Student: The target is a bacterial DUF5615 domain-containing protein, with this sequence: MRLLSDENFNGNIVRGLFLRQPSLDLLRVQDVNLLHVDDPEILEWAAKNNRILLTHDRATMPDFAYERLFKNQKMSGMFVVSDRMSVRQAIDELLLIIEVTEQSEWDAKVLYLPLD

The starting binder is a nanobody of 125 residues: EVQLVESGGGVVQPGRSLRLSCAASGFTISDYSMHWVRQAPGKGLEWIGNILRSGRKYYNPSLKSLVTISRDDSTNTLYLQMNSLRAEDTAIYYCAREIDEENVIHFGMEFLDYWGKGTLVTVSS

This is the structural model for those sequences.
């Protein structure tokens, strides 16, 4: 599964994911020169590069996802991780999703964590 | 059986307001994300907006200042308020239900499993 984390995504979650799965294909916006880039541009880059976006932004990032829908533009998916989750719970749930689902299942979808 | 029935369409003058209703039966409307979609003559489907299970709403940015979606859970009814109507708002207006997938919001009309038959709005002087 190919992932992209936005600039405000908790670095402890990213580090913990790599500790548990060293082969994880996760890039950060810092790694691809997308720092200080507007959210719609991040979503466009993620779609072009077939990456699911990891974010804590439940306030405005879904608005930009809906904007892509009405423009008939692709979206490779998004995982919105609550900033109220513990780092351990976020890592456990993200790794479960990565293990039990395929990348293409998330096209045009937003998943909210924690899982119920 | 799941059923959605739109009403409130008709002929209306430019600049006027109109409220459309969508009566739902066979399911509880607050358990699903509900959508409004329209189709102008000779055009494709245009997404208007939605209301999620939580009550949060999203709108097509080009229509955001002109429309309001609301829901009355006690009557199991979805509403679309349209203001300052223009001739280009002439269309068949549909309500539709999004498939229920836990913790997931869907971004595409292919995820709308039940549609009403639509109600025609004609904006004409």
């Amino acid at each position: 599964m190919r992932l992209l984390s936005d600039e405000n995504f908790n670095g402890n979650i990213v580090r913990g994911l790599f500790l548990r799965q060293p082969s994880l294909d996760l890039l950060r916006v810092q790694d691809v020169n997308l720092l200080h880039v507007d959210d719609p541009e991040i979503l466009e880059w993620a779609a072009k590069n077939n990456r699911i976006l990891l974010t804590h932004d439940r306030a405005t990032m879904p608005d930009f996802a809906y904007e892509r829908l009405f423009k008939n533009q692709k979206m490779s998916g998004m995982f919105v991780v609550s900033d109220r989750m513990s780092v351990r719970q976020a890592i456990d749930e993200l790794l479960l999703i990565i293990e039990v689902t395929e990348q293409s299942e998330w096209d045009a979808k937003v998943l909210y964590l924690p899982l119920d | 059986e799941v059923q959605l029935v739109e009403s409130g369409g008709g002929v209306v003058q430019p600049g006027r307001s109109l409220r459309l209703s969508c009566a739902a039966s066979g399911f509880t409307i607050s358990d699903y994300s509900m959508h409004w979609v329209r189709q102008a003559p000779g055009k494709g489907l245009e997404w208007i907006g939605n209301i999620l299970r939580s009550g949060r709403k999203y709108y097509n940015p080009s229509l955001k200042s002109l429309v309001t979606i609301s829901r009355d859970d006690s009557t199991n009814t979805l509403y679309l308020q349209m203001n300052s109507l223009r001739a280009e708002d002439t269309a068949i207006y549909y309500c539709a239900r999004e498939i229920d997938e836990e913790n997931v919001i869907h971004f595409g009309m292919e995820f709308l499993d039940y549609w009403g038959k639509g109600t025609l709005v004609t904006v004409s002087s």

Where do the two meet?

Tutor: All the structures and binding effects here come from computation, not from measurement. Residues are numbered sequentially along each chain, without an antibody scheme. The site includes a target helix carrying Asp63, Ala65, Tyr66 and Phe70, and a strand running from Lys109 to Tyr112 with loops at both ends.

The binder's CDR3 lies along that strand, where its Asn103, Ile105 and Phe107 form backbone-to-backbone hydrogen bonds with target Tyr112, Val110 and Ala108, respectively. On the helix, binder Trp47, Asn50 and Tyr58 gather around target Tyr66. Salt bridges join binder Arg56 to target Asp63 and binder Glu101 to target Lys109.

Student: What happens if we change binder Glu102 to Lys?

Tutor: The change is predicted to be neutral. Glu102, in CDR3, rests against target Asp116, putting negative charges close together. Lysine removes that pairing but finds no lasting contact of its own, which suggests the repulsion costs little. The starting design remains the running best.

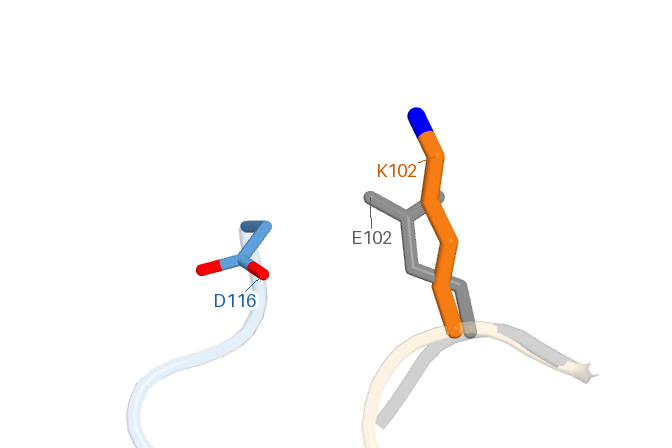
Binder Glu102 to Lys near target Asp116, with the old side chain in gray, the new one in orange and target residues in blue. Dashes in these pictures mark polar contacts in a single prediction; some don't hold up in repeat predictions, and the text doesn't count them.

Student: What about Asn50 to Asp, Arg56 to Ala and Glu102 to Lys together?

Tutor: The modelled interaction gets weaker, so the running best stands. In CDR2, Asn50 hydrogen bonds to target Tyr66 and Arg56 pairs with target Asp63. The variant cannot be placed reliably, so its contacts are unknown. Since Lys102 is neutral alone, suspicion falls on the CDR2 changes, which make the binder more negative near an acidic target residue.

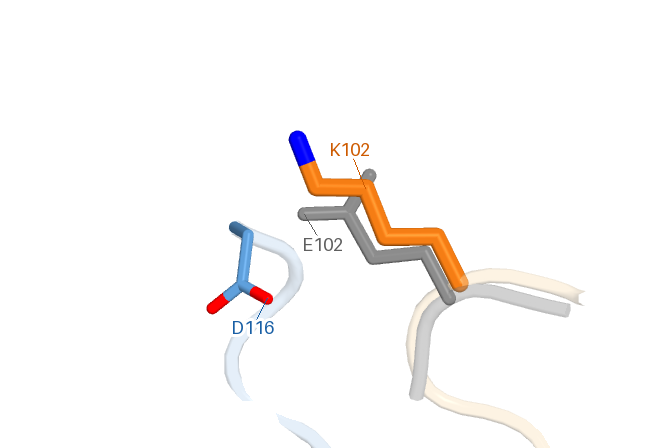
Binder Glu102 to Lys in this variant, with target Asp116.

Student: And Tyr58 to Met, Val104 to Trp and Phe111 to Lys?

Tutor: This variant is predicted to be strongly deleterious and is dropped. In the running best, CDR2's Tyr58 lies against target Pro62, Asp63 and Tyr66, while CDR3's Val104 and Phe111 touch target Lys109. No trustworthy arrangement emerges afterward. Losing a ring at the helix, crowding the strand and placing a lysine beside another lysine are all plausible causes.

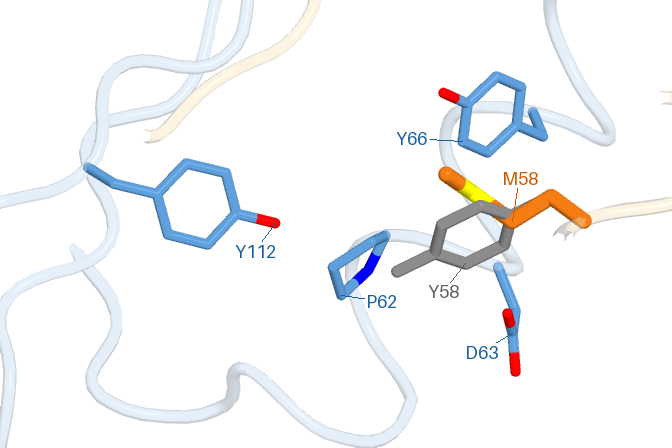
Binder Tyr58 to Met, with the variant overlaid on the earlier pose, beside target Pro62, Asp63, Tyr66 and Tyr112.

Student: Suppose we change Tyr58 to Phe, Glu98 to Gln and Met109 to Leu.

Tutor: Predicted binding weakens, and none of these is kept. Binder Glu98 and Met109, in CDR3, have no stable target contact to lose, and phenylalanine keeps the ring of Tyr58, lacking only its hydroxyl. The variant's placement is uncertain, and the contacts do not explain the result.

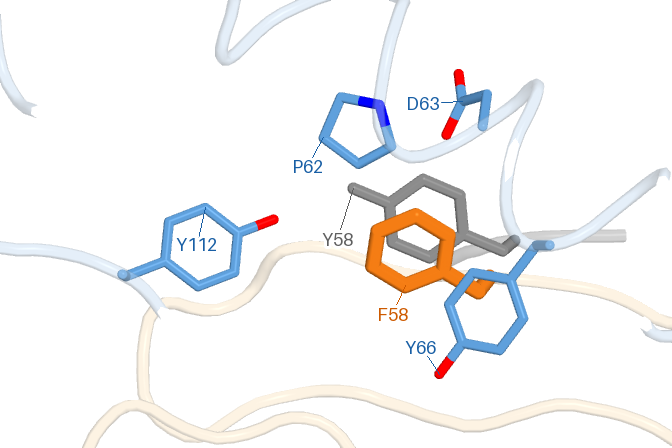
Binder Tyr58 to Phe, with target Pro62, Asp63, Tyr66 and Tyr112.

Student: How do Leu52 to Pro, Asn103 to Arg and Ile105 to Val fare?

Tutor: The modelled interaction gets much weaker, leaving the starting design in place. Binder Leu52, in CDR2, only grazes target Tyr66, but Asn103 and Ile105 pair with the target strand. Asn103 also hydrogen bonds to the backbone of target Tyr112, Pro114 and Asp116. A long arginine may not fit that niche, and proline could distort CDR2, but without a reliable model of the complex these remain guesses.

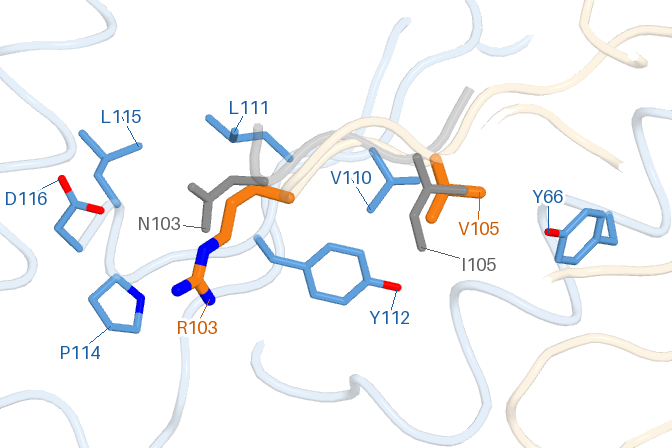
Binder Asn103 to Arg and Ile105 to Val, with target residues including Val110, Tyr112, Pro114 and Asp116.

Student: What does Ile105 to Glu do alone?

Tutor: It is predicted to be strongly beneficial, and this variant becomes the running best. Glutamate keeps the backbone bond to target Val110 and still rests on target Tyr112, while adding a hydrogen bond to that tyrosine. The added bond probably helps, as a carboxylate is a good partner for a tyrosine hydroxyl. The gain comes even though binder Phe107 loses its packing against target Ala108 and Lys109.

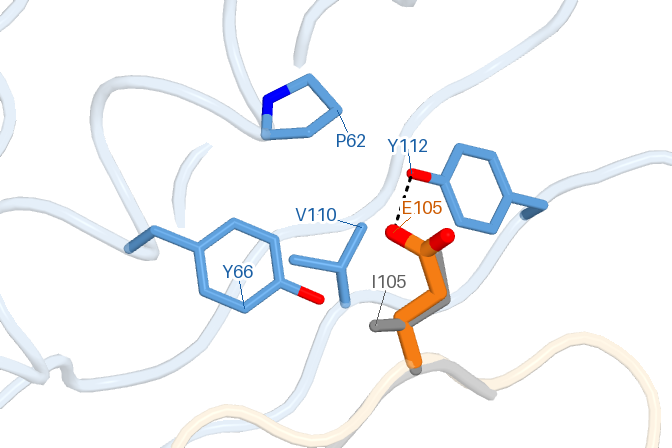
Binder Ile105 to Glu, with target Pro62, Tyr66, Val110 and Tyr112.

Student: With Glu105 in place, what about Phe107 to Asp?

Tutor: Modelled binding falls sharply, so Phe107 stays. This CDR3 ring sits against target Ala65, Tyr66, Met75 and Val110, a largely nonpolar patch between helix and strand. With aspartate, the binder adopts a different pose in which that residue merely brushes target Asn72. The likely reason is that burying a charge in this patch is costly.

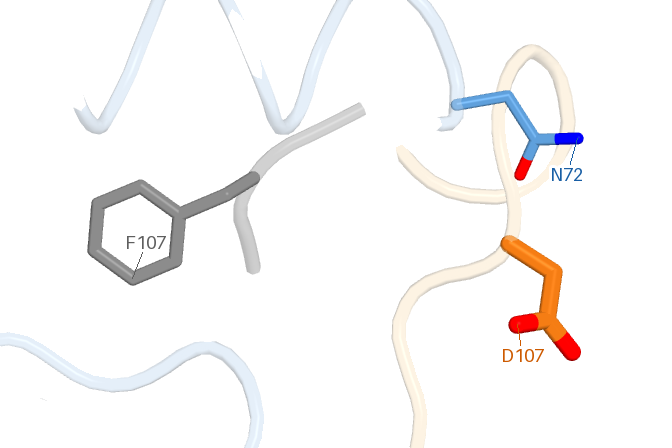
Binder Phe107 to Asp, with the old binder overlaid on the new pose, near target Asn72.

Student: And Arg56 to Lys?

Tutor: The predicted effect is neutral, and arginine is retained. Although binder Arg56 pairs with target Asp63 in the starting design, it holds no persistent contact in the running best, and neither does lysine. The positive charge is also conserved.

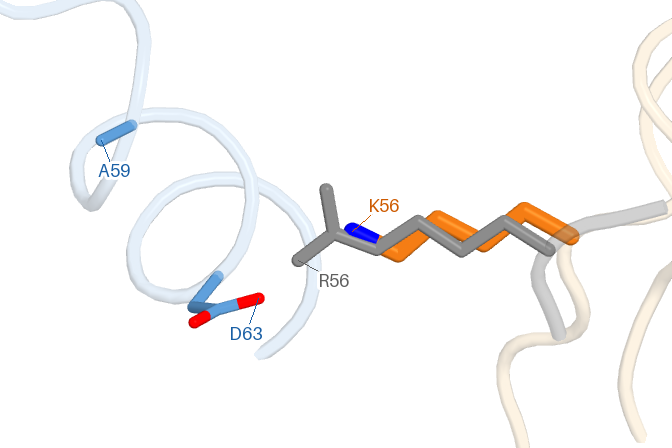
Binder Arg56 to Lys, with target Ala59 and Asp63.

Student: What comes of Glu105 to Ile, Phe107 to Leu and Glu110 to Arg?

Tutor: The modelled interaction gets stronger, and all three CDR3 changes enter the running best. Restored Ile105 gives up the hydrogen bond to target Tyr112 but nestles against Tyr66, Val110 and Tyr112. Binder Leu107 stays on target Ala65 and Tyr66, trading packing with Met75 and Val110 for Leu69 and Ala108. Both positions keep their backbone bonds.

Binder Glu110 hardly reaches target Ala108, whereas arginine donates a hydrogen bond to the backbone of target Asp107. Binder Tyr58 also gains contact with target Asp63. No single change can take the credit, especially as one reverses an earlier gain.

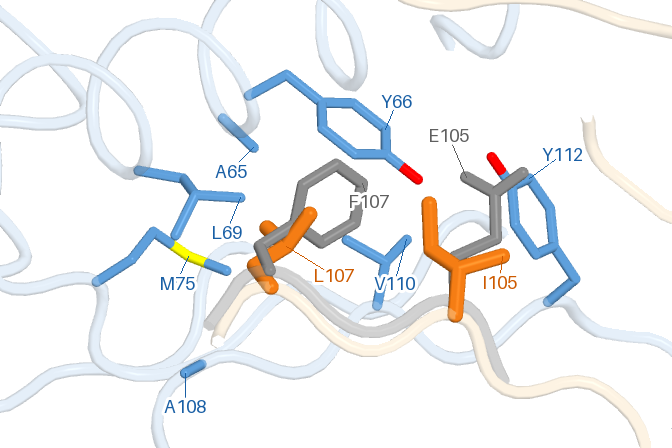
Binder Phe107 to Leu and Glu105 to Ile, with target residues including Tyr66, Leu69, Met75, Val110 and Tyr112.

Student: What if we then change Asn50 to Pro?

Tutor: A large benefit is predicted, and Pro50 joins the running best. The hydrogen bond from this CDR2 position to target Tyr66 gives way to packing, and proline's compact nonpolar ring often sits well against an aromatic one. Elsewhere, binder Tyr58 gains a hydrogen bond to target Asp63, binder Asn103 contacts target Leu115, and binder Arg110 forms a salt bridge with target Asp107. Proline may therefore help the whole interface settle.

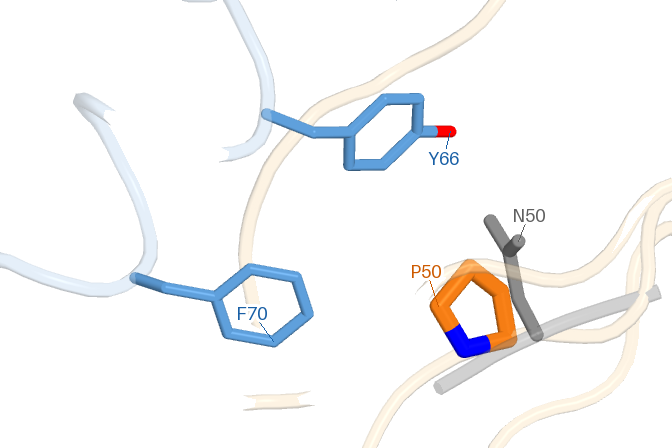
Binder Asn50 to Pro, with target Tyr66 and Phe70.

Student: How about Tyr59 to Gly?

Tutor: The modelled interaction is essentially unchanged, and the running best keeps its tyrosine. Either residue at this CDR2 position only skims target Phe70, so the ring seems to contribute little to the interface.

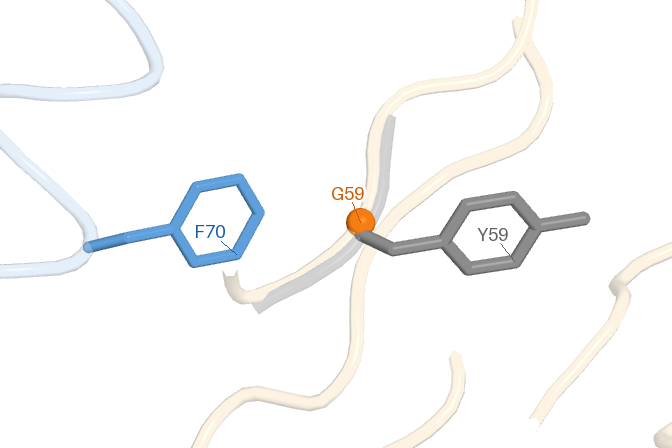
Binder Tyr59 to Gly, with target Phe70.

Student: And Asn103 to Gly, Leu107 to Phe and Arg110 to Lys?

Tutor: Together they are predicted to be strongly deleterious and are set aside. Binder Gly103 preserves the backbone pairing with target Tyr112, but has no side chain to bond with the backbone of Tyr112, Pro114 and Asp116 or to touch Leu115. Binder Lys110 loses arginine's hold on target Asp107 despite having the same charge. Packing also disappears between binder Ile105 and target Val110, and between binder Phe111 and target Ala108.

Binder Phe107 spreads further than leucine, reaching target Met75, Lys109 and Val110. The lost polar bonds may outweigh that, though the changes are not separated.

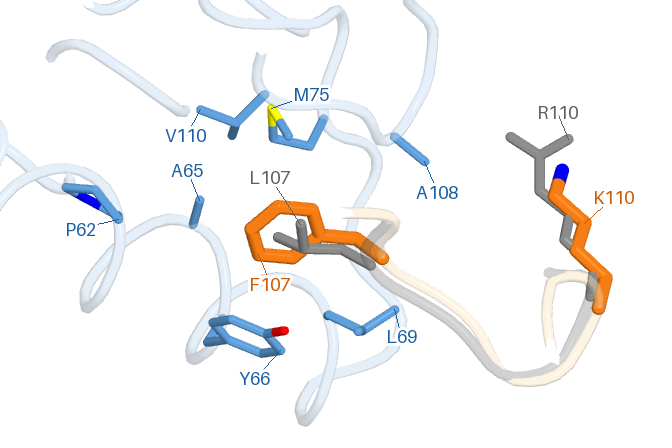
Binder Leu107 to Phe and Arg110 to Lys, with target residues including Ala65, Tyr66, Leu69, Met75 and Ala108.

Student: What about Leu52 to Ile, Arg56 to Glu and Leu107 to Phe?

Tutor: The modelled interaction becomes far weaker, so the running best holds. Binder position 52 remains at the fringe of target Tyr66, and Phe107 again makes broader contact. In the running best, however, binder Arg56 bonds to the backbone of target Ala59 and pairs with Asp63. Glutamate does neither and may be repelled by Asp63, making the charge reversal a reasonable suspect. Binder Tyr58 also loses its hydrogen bond to that aspartate, while binder Trp47 and Asn103 lose packing with target Tyr66 and Leu115, respectively.

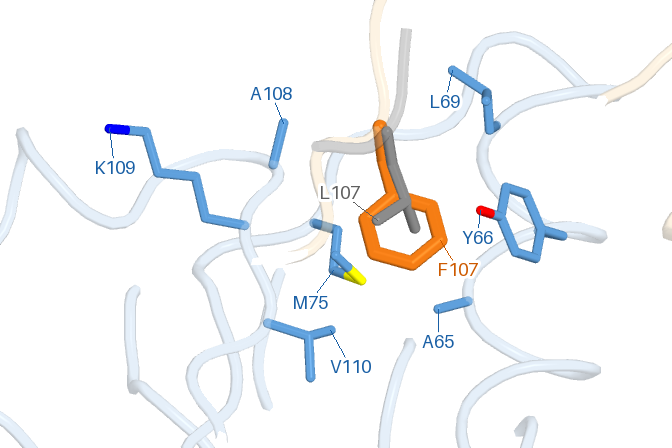
Binder Leu107 to Phe, with target Ala65, Tyr66, Leu69, Met75, Ala108, Lys109 and Val110.

Student: What does Leu107 to Ile do by itself?

Tutor: It is predicted to be neutral, and leucine stays. Isoleucine touches the same target residues, Ala65, Tyr66 and Leu69, and keeps the backbone bond to Ala108. Binder Ile105 loses its packing with target Val110 at no evident cost. The patch appears to accept either aliphatic shape.

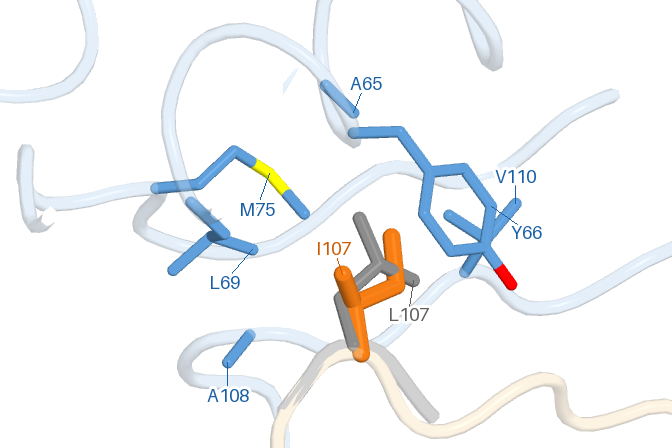
Binder Leu107 to Ile, with target residues including Ala65, Tyr66, Leu69 and Ala108.

Student: And Pro50 to Leu, Arg56 to Lys and Tyr58 to Val?

Tutor: Predicted binding is much weaker, and these CDR2 changes are not carried forward. Leu50 still touches target Tyr66. Lys56 keeps the salt bridge to target Asp63 but loses the bond to Ala59. Val58 reaches only target Tyr66, giving up tyrosine's hydrogen bond to Asp63 and its packing with Asp63 and Phe70. Binder Asn103 also slips off target Leu115. Poorer coverage of the helix could explain the loss, but no one change is isolated.

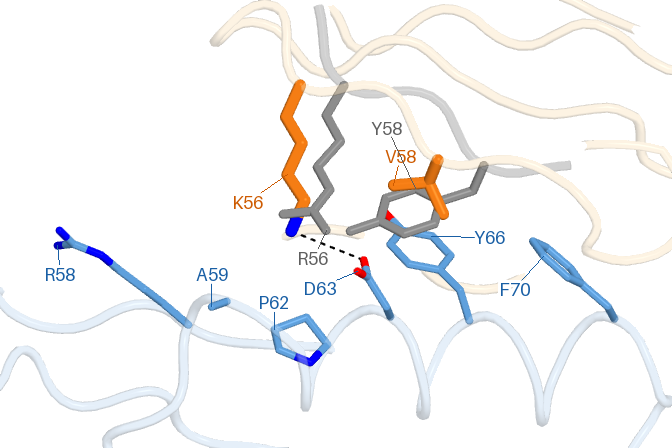
Binder Tyr58 to Val and Arg56 to Lys, with target residues including Ala59, Asp63, Tyr66 and Phe70.

Student: What about Ile105 to Val alone?

Tutor: The prediction is neutral, so isoleucine remains. The smaller valine no longer packs against target Val110, but retains the backbone bond to it and the contacts with target Tyr66 and Tyr112. This hints that valine is not the main problem in the earlier variant with Pro52 and Arg103, although the surrounding sequence differs.

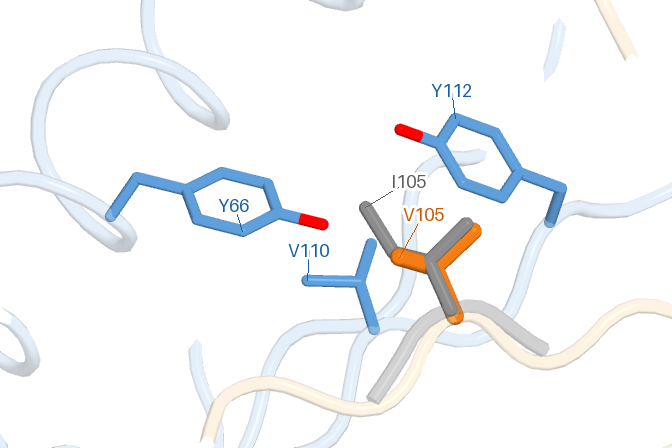
Binder Ile105 to Val, with target Tyr66, Val110 and Tyr112.

Student: Which design is best overall?

Tutor: The one carrying Asn50 to Pro, Phe107 to Leu and Glu110 to Arg, with position 105 back at its original isoleucine. It is predicted to bind far better than the start, and its interface is modelled with confidence.

Its sequence is: EVQLVESGGGVVQPGRSLRLSCAASGFTISDYSMHWVRQAPGKGLEWIGPILRSGRKYYNPSLKSLVTISRDDSTNTLYLQMNSLRAEDTAIYYCAREIDEENVIHLGMRFLDYWGKGTLVTVSS

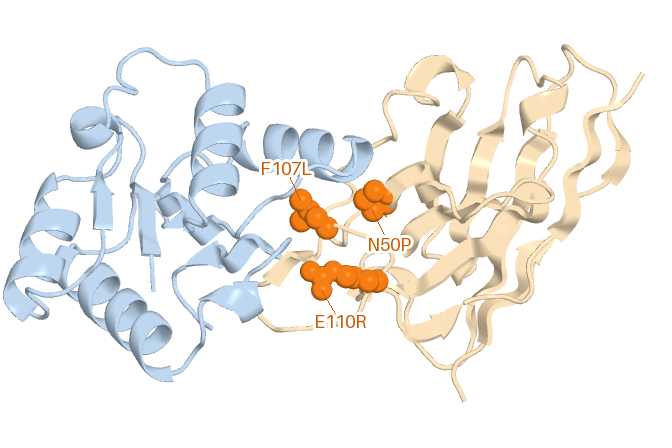
The whole final complex, with the target in pale blue, the binder in pale orange and the side chains that differ from the start as orange spheres.

Student: So what does this target want from a binder?

Tutor: The predictions favor a CDR3 that pairs its backbone with the target strand through binder positions 103, 105 and 107. Asparagine at 103 supplies a short amide that bonds to the target backbone. Position 105 accepts isoleucine or valine, and glutamate is strongly favored over isoleucine in the starting sequence. Position 107 suits a nonpolar residue such as leucine or isoleucine. Nearby, binder Arg110 and Glu101 complement target Asp107 and Lys109.

At the helix, the predictions favor binder Pro50 against target Tyr66, alongside the rings of binder Trp47 and Tyr58, with Tyr58 and Arg56 both engaging target Asp63.

The clearest thing to avoid is aspartate at binder position 107. Replacing Asn103 or Tyr58, or removing the positive charge at 56, also looks unfavorable, though that evidence comes only from combined changes.